Engineer: This site on Hfq, an RNA-binding protein from Hydrogenovibrio crunogenus, has a strand edge that needs hydrogen-bond partners beside greasy side chains that need cover. How does an 85-residue minibinder supply both?

Target: MENKKVAKALPIQDPYLNALRKEKINVAIYLVNGVKLQGRVDSFDQFVVLLRSNVTQMVYKHAISTIVPARDPKAYEFEAQETEAKDSE

Starting binder: PLLERILEDLPPEGDYSLAIRVYDKNGNLLERYRKKAKSLKEIIDYINEVLKKVKKIYKNQELFVPVSLKIKGGKPFYKLIIIHQ

Here is the predicted structure of the unmutated complex.
Amino acid sequence: MENKKVAKALPIQDPYLNALRKEKINVAIYLVNGVKLQGRVDSFDQFVVLLRSNVTQMVYKHAISTIVPARDPKAYEFEAQETEAKDSE
Amino acid sequence: PLLERILEDLPPEGDYSLAIRVYDKNGNLLERYRKKAKSLKEIIDYINEVLKKVKKIYKNQELFVPVSLKIKGGKPFYKLIIIHQ
């Protein structure tokens, strides 16, 4: 299988992180080892997220278990539309 | 125990609506789950059952699991669960 062009890249994590960064939303990031980090998303790239609080922590994306924002980013709406099932306007 | 920590401030009873989607790393939608319940415990148990199931079905895959939880009359809660295998 030489090149499987199902590649439509970055569908959830990066747009989500970018919305959190732009809207300056406080987040809790839970790591796979159970550690909880808190702060704001300062920046990110393909492999890491920089989480800013009193210090800046570099967090590998592969180490992240769950991202819990303090509020929903406006640019990323999961809520009513996911639960209503009726939104093909 | 992680879900209980994340959701510990929510009311134990309420009209909850839950939506779960499971994506692979390329953005393909693999599974979709919905549940309505009146107790947070039922919601937590259901989420744990879904996560357990998808880990078995999609072994050795990194999964992205947006979870939307809404309580009637309250603010919705969102989280993104990432499963590394």

Analyst: Every structure and binding effect here is computed, not measured. The binder's fourth strand runs along that edge, pairing Leu80 and Ile82 with the backbones of target Ile67 and Ser65. Its first helix covers target Tyr30, and its His84 hydrogen-bonds to the backbones of target His62 and Ile64. This is our template, the best binder so far, in which each substitution is made.

Engineer: With alanine in place of Pro76, does the design bind more or less avidly?

Analyst: About equally avidly, by prediction. This loop proline only grazes target Asp72, and the new pose is too uncertain to interpret. The template stays.

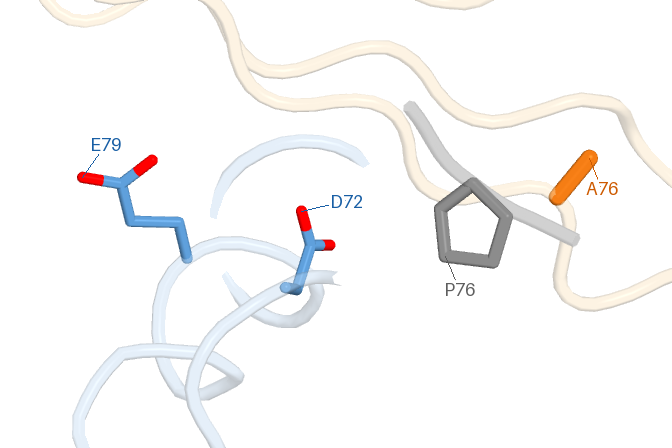
Alanine (orange) in place of binder Pro76 (gray), with target Asp72 and Glu79 (blue). Dashes in these pictures mark polar contacts in a single prediction; only those that persist from model to model count as bonds in the text.

Engineer: Valine in place of Phe77: good or bad for binding?

Analyst: Neither; predicted binding holds steady, so we keep the template. This fourth-strand position loses a faint touch on target Asp72. The binder shifts, trading contacts such as Leu2 on target Tyr30 for others, including a Ser17 hydrogen bond to target Asp87.

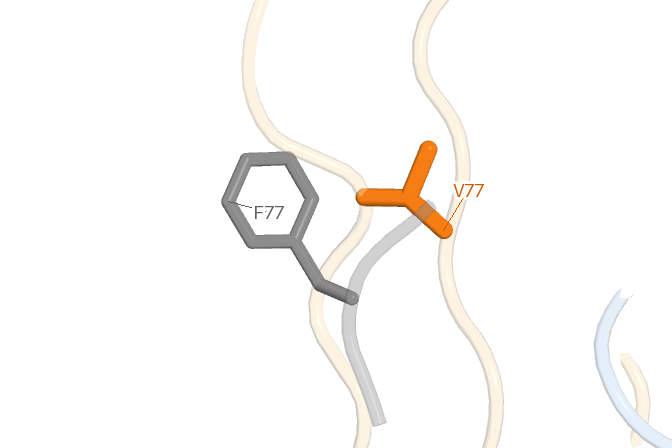
Valine in place of binder Phe77, with no target residue near enough to draw.

Engineer: How would phenylalanine in place of Gly27 change the interaction?

Analyst: It is predicted to weaken it, so glycine stays. This loop residue brushes target Pro11. The loop may need glycine's flexibility or small size, but there is no reliable new pose to tell us.

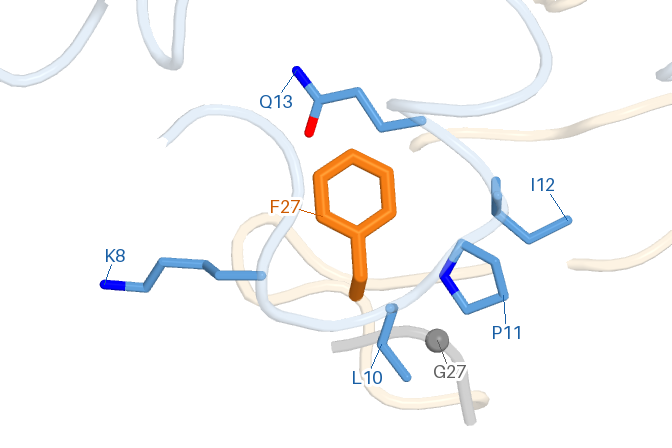
Phenylalanine in place of binder Gly27, with target Leu10, Pro11 and Ile12.

Engineer: Is binding tighter or looser with phenylalanine in place of Leu80 and lysine in place of His84?

Analyst: It is computed to be about the same, and neither is kept. Leu80 rests on target Ile12 and Tyr16, and His84 on target Val32 and His62. Their replacements cannot be placed with confidence, so this is weak evidence of tolerance.

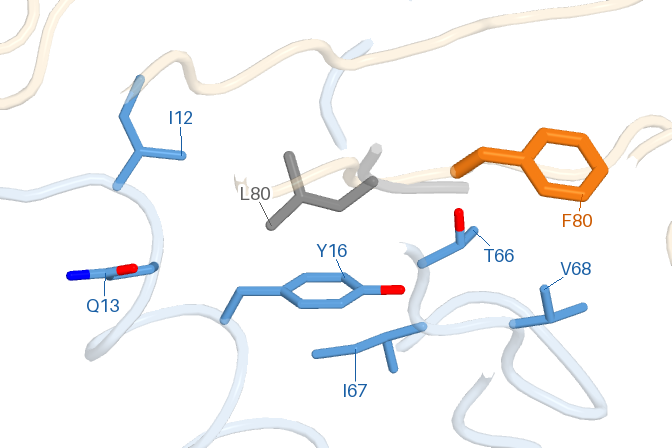
Phenylalanine in place of binder Leu80, with target Ile12, Tyr16 and Ile67.

Engineer: Does leucine in place of Phe64 help or hurt?

Analyst: Neither, in the prediction, and the template stands. This third-strand position moves from target Gln13 to target Ile12 and Phe78 as the pose shifts. The first helix loses some packing, perhaps offsetting the new contacts.

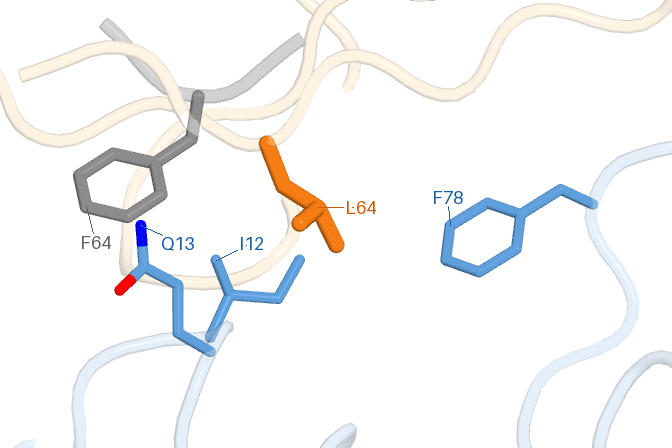
Leucine in place of binder Phe64, with target Ile12, Gln13 and Phe78.

Engineer: What would arginine in place of Ala19 and asparagine in place of Pro76 do?

Analyst: They would strengthen predicted binding, and this design becomes the template. The contacts don't explain why: first-strand position 19 has no stable target partner before or after, and position 76 still just grazes target Asp72. Neither substitution can be credited alone.

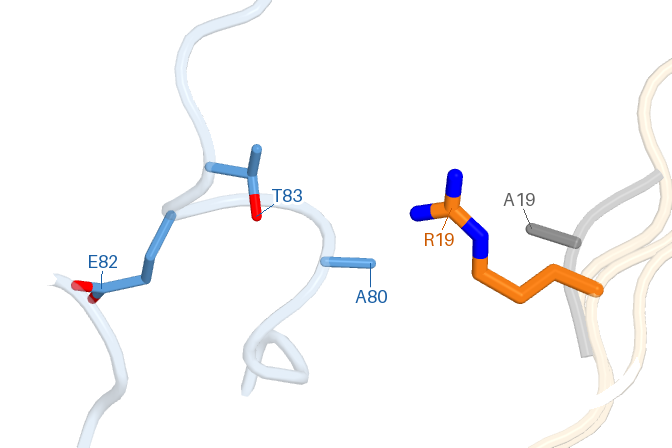
Arginine in place of binder Ala19, with target Ala80, Glu82 and Thr83.

Engineer: With histidine in place of Ile81 and threonine in place of His84, is binding more or less avid?

Analyst: Less avid, as modelled, so both are dropped. Thr84 loses histidine's hydrogen bonds to the target backbone. Ile81 only skims target Ser65 and Thr66, whereas His81 lies against target Gln13 and Tyr16 and pairs with target Ile67, originally Leu80's partner. That suggests the strand slips by one residue.

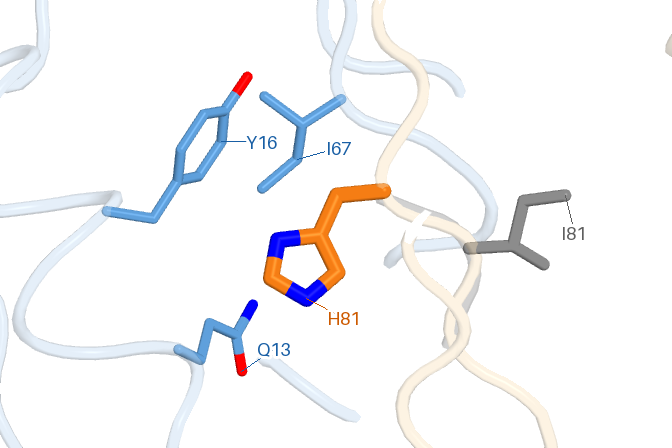
Histidine in place of binder Ile81, the old binder laid onto the new pose, with target Gln13, Tyr16 and Ile67.

Engineer: Phenylalanine in place of Pro66: good idea or bad?

Analyst: Good; predicted affinity rises, and it joins the template. Proline, in the third strand, contacts only target Phe78. With a shift in pose, phenylalanine also reaches target Ile12, Tyr16 and Tyr76. Its broad ring probably shields this hydrophobic patch from water, and it may suit a strand better than proline does.

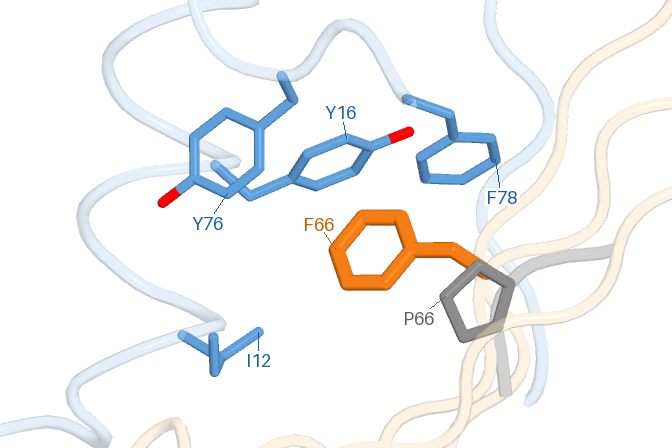
Phenylalanine in place of binder Pro66, with target Ile12, Tyr16, Tyr76 and Phe78.

Engineer: How would serine in place of Arg5 and valine in place of Arg19 affect the interaction?

Analyst: No real change is expected, and both arginines stay. Ser5, in the first helix, loses the hydrogen bond to target Gly34's backbone. Position 19 exchanges packing on target Ala80 for a light touch on target Thr83. New hydrogen bonds elsewhere in the shifted pose may compensate.

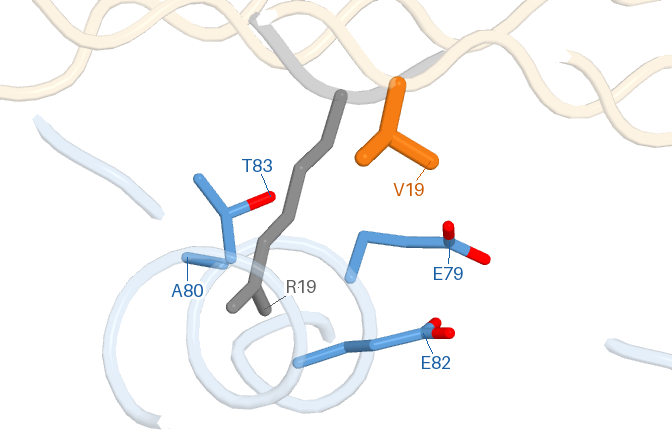
Valine in place of binder Arg19, with target Ala80 and Thr83.

Engineer: Does the design with methionine in place of Lys79 bind more or less avidly?

Analyst: Far more avidly, by prediction, and it becomes the template. Both side chains reach from the fourth strand to target Thr66 and Val68. With the partners unchanged, the likely reason is chemical: methionine covers their methyl groups without the cost of partly burying a charge.

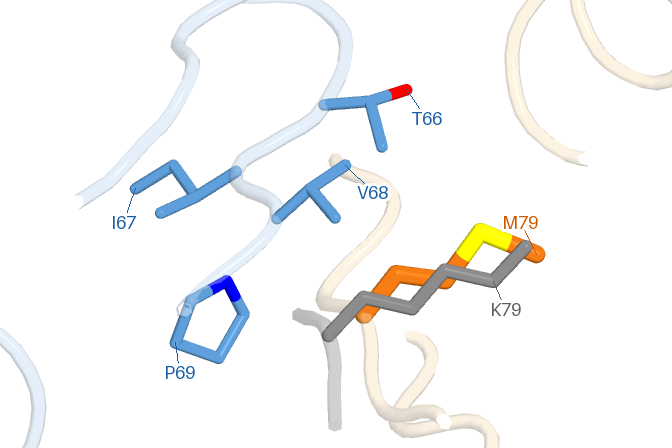
Methionine in place of binder Lys79, with target Thr66 and Val68.

Engineer: Leucine in place of Phe64 with histidine in place of Tyr78: good or bad?

Analyst: Neither; computed binding holds, and the template is unchanged. Leu64 keeps phenylalanine's contacts with target Ile12 and Gln13. His78, in the fourth strand, lets go of target Arg71 but stays against target Asp72.

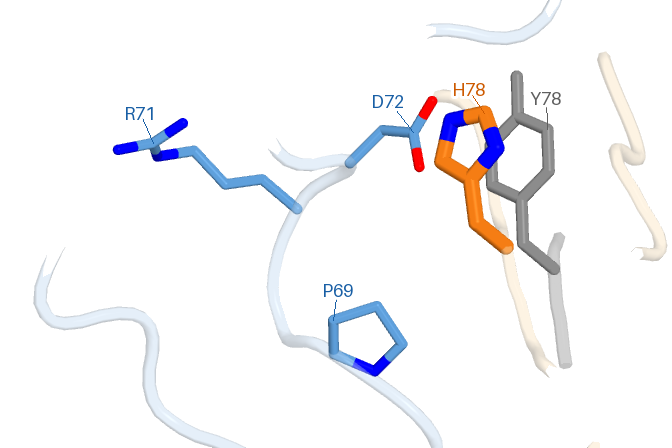
Histidine in place of binder Tyr78, with target Arg71 and Asp72.

Engineer: How would tryptophan in place of His84 change things?

Analyst: It would weaken the modelled interaction, so this loop keeps histidine. Tryptophan retains the packing on target His62 and the hydrogen bond to target Ile64, and adds target Lys61. However, binder Ile82 comes off target Ile64, so the bulkier ring may disturb the neighbouring fit.

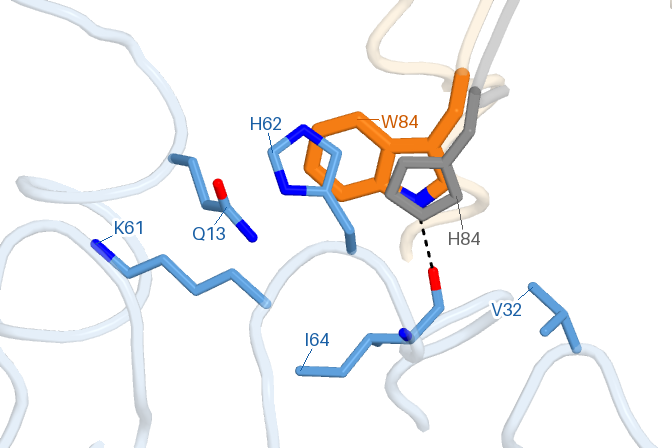
Tryptophan in place of binder His84, with target Lys61, His62 and Ile64.

Engineer: Is binding tighter or looser with tyrosine in place of Ile6 and aspartate in place of Tyr23?

Analyst: Far looser, in the prediction; neither is kept. Tyr6 adds a hydrogen bond to target Thr66, but the pose shifts, and its helix neighbours Leu2 and Arg5 lose target Tyr30 and Gly34. In the first strand, Asp23 puts a charge where a ring covered target Ile12. Either substitution could be responsible.

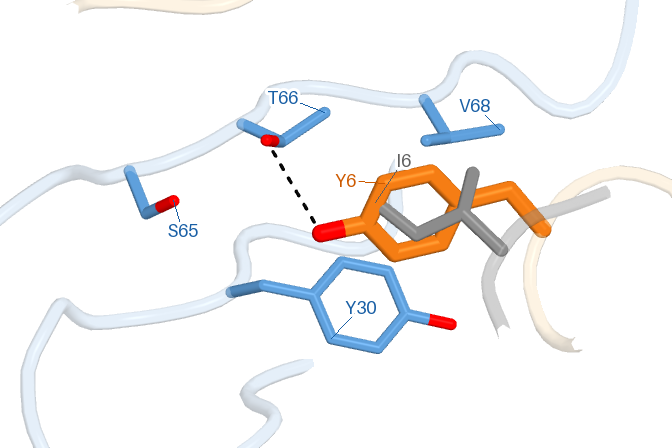
Tyrosine in place of binder Ile6, with target Tyr30, Thr66 and Val68.

Engineer: Do aspartate in place of Phe64 and arginine in place of Tyr78 help or hurt?

Analyst: They hurt predicted binding, and the template stands. Asp64 gains a hydrogen bond to target Gln13, and Arg78 a salt bridge to target Asp72. Stripping water from aspartate beside target Ile12 may cost more than those bonds repay, though the two substitutions aren't separated.

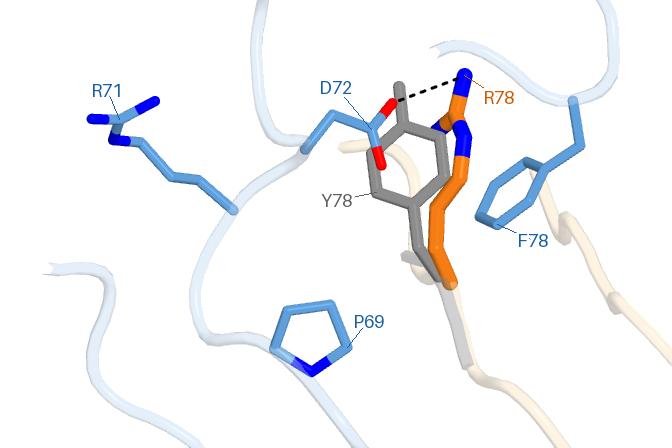
Arginine in place of binder Tyr78, with target Asp72 and Phe78.

Engineer: What would methionine in place of Tyr23 and valine in place of Tyr78 do?

Analyst: Little, by prediction, so both tyrosines stay. Met23 still covers target Ile12, while Val78 keeps target Asp72 and swaps target Arg71 for target Pro69. Neither position seems to need a ring.

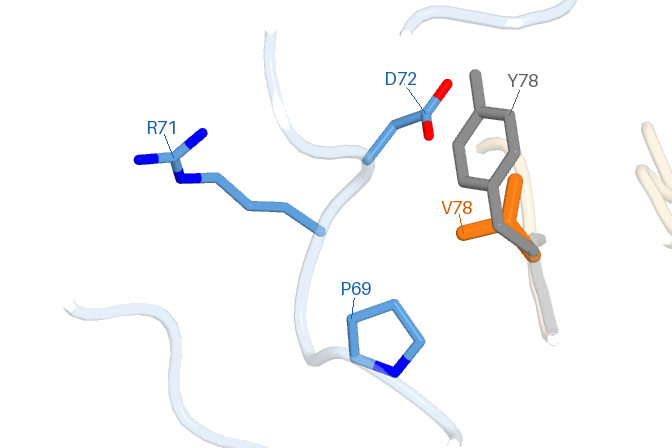
Valine in place of binder Tyr78, with target Pro69, Arg71 and Asp72.

Engineer: With isoleucine in place of Arg5 and phenylalanine in place of Leu80, is binding more or less avid?

Analyst: About equally avid, as computed, and we keep the template. Ile5 gives up the hydrogen bond to target Gly34 and only brushes target Tyr30. Phe80 preserves the strand pairing and adds packing on target Ile12, Gln13 and Ile67, but binder Met79 loses target Val68. Gains and losses may cancel.

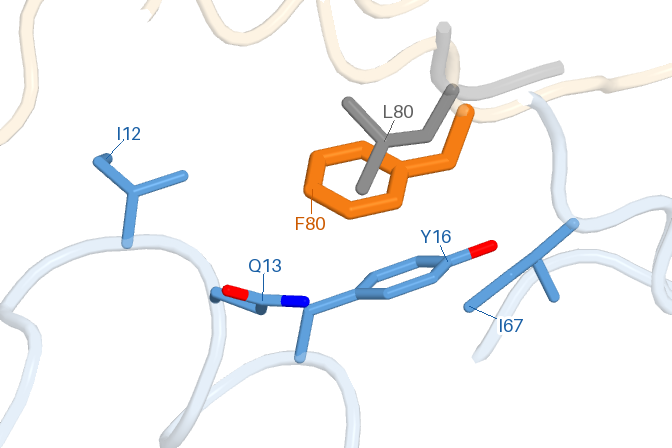
Phenylalanine in place of binder Leu80, with target Ile12, Gln13, Tyr16 and Ile67.

Engineer: Which design is best overall?

Analyst: The one carrying Arg19, Phe66, Asn76 and Met79. It is predicted to bind far better than the start, with a confidently modelled interface.

Its sequence: PLLERILEDLPPEGDYSLRIRVYDKNGNLLERYRKKAKSLKEIIDYINEVLKKVKKIYKNQELFVFVSLKIKGGKNFYMLIIIHQ

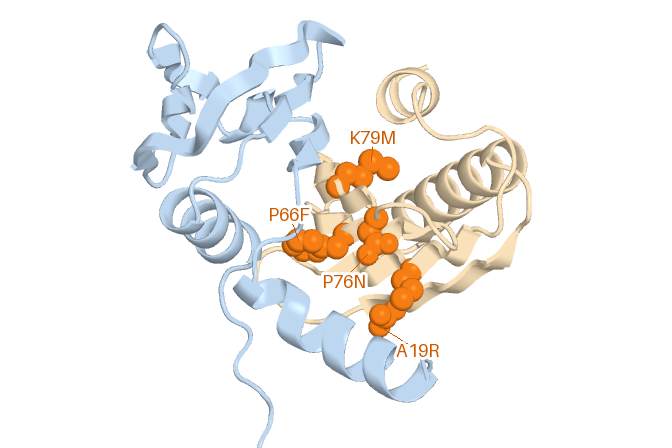
The final complex, with the target pale blue, the binder pale orange and side chains that differ from the start as orange spheres.

Engineer: So what does this target want from a binder?

Analyst: The predictions favor a strand held in register, with binder Leu80 and Ile82 paired to target Ile67 and Ser65, and histidine at 84 bonding to the target backbone. Around it they favor nonpolar cover: methionine at binder position 79 over target Thr66 and Val68, phenylalanine at 66 against target Ile12, Tyr16 and Tyr76, and binder Leu2 and Ile6 on target Tyr30. Binder Arg19 and Asn76 help as a pair, for unclear reasons.

Binder positions 23, 64 and 78 accept the uncharged alternatives tried. The predictions disfavor phenylalanine at 27, tryptophan at 84 and, judging only from paired substitutions, aspartate beside target Ile12 or changes that displace the strand or helix. An added hydrogen bond or salt bridge does not ensure better predicted binding here.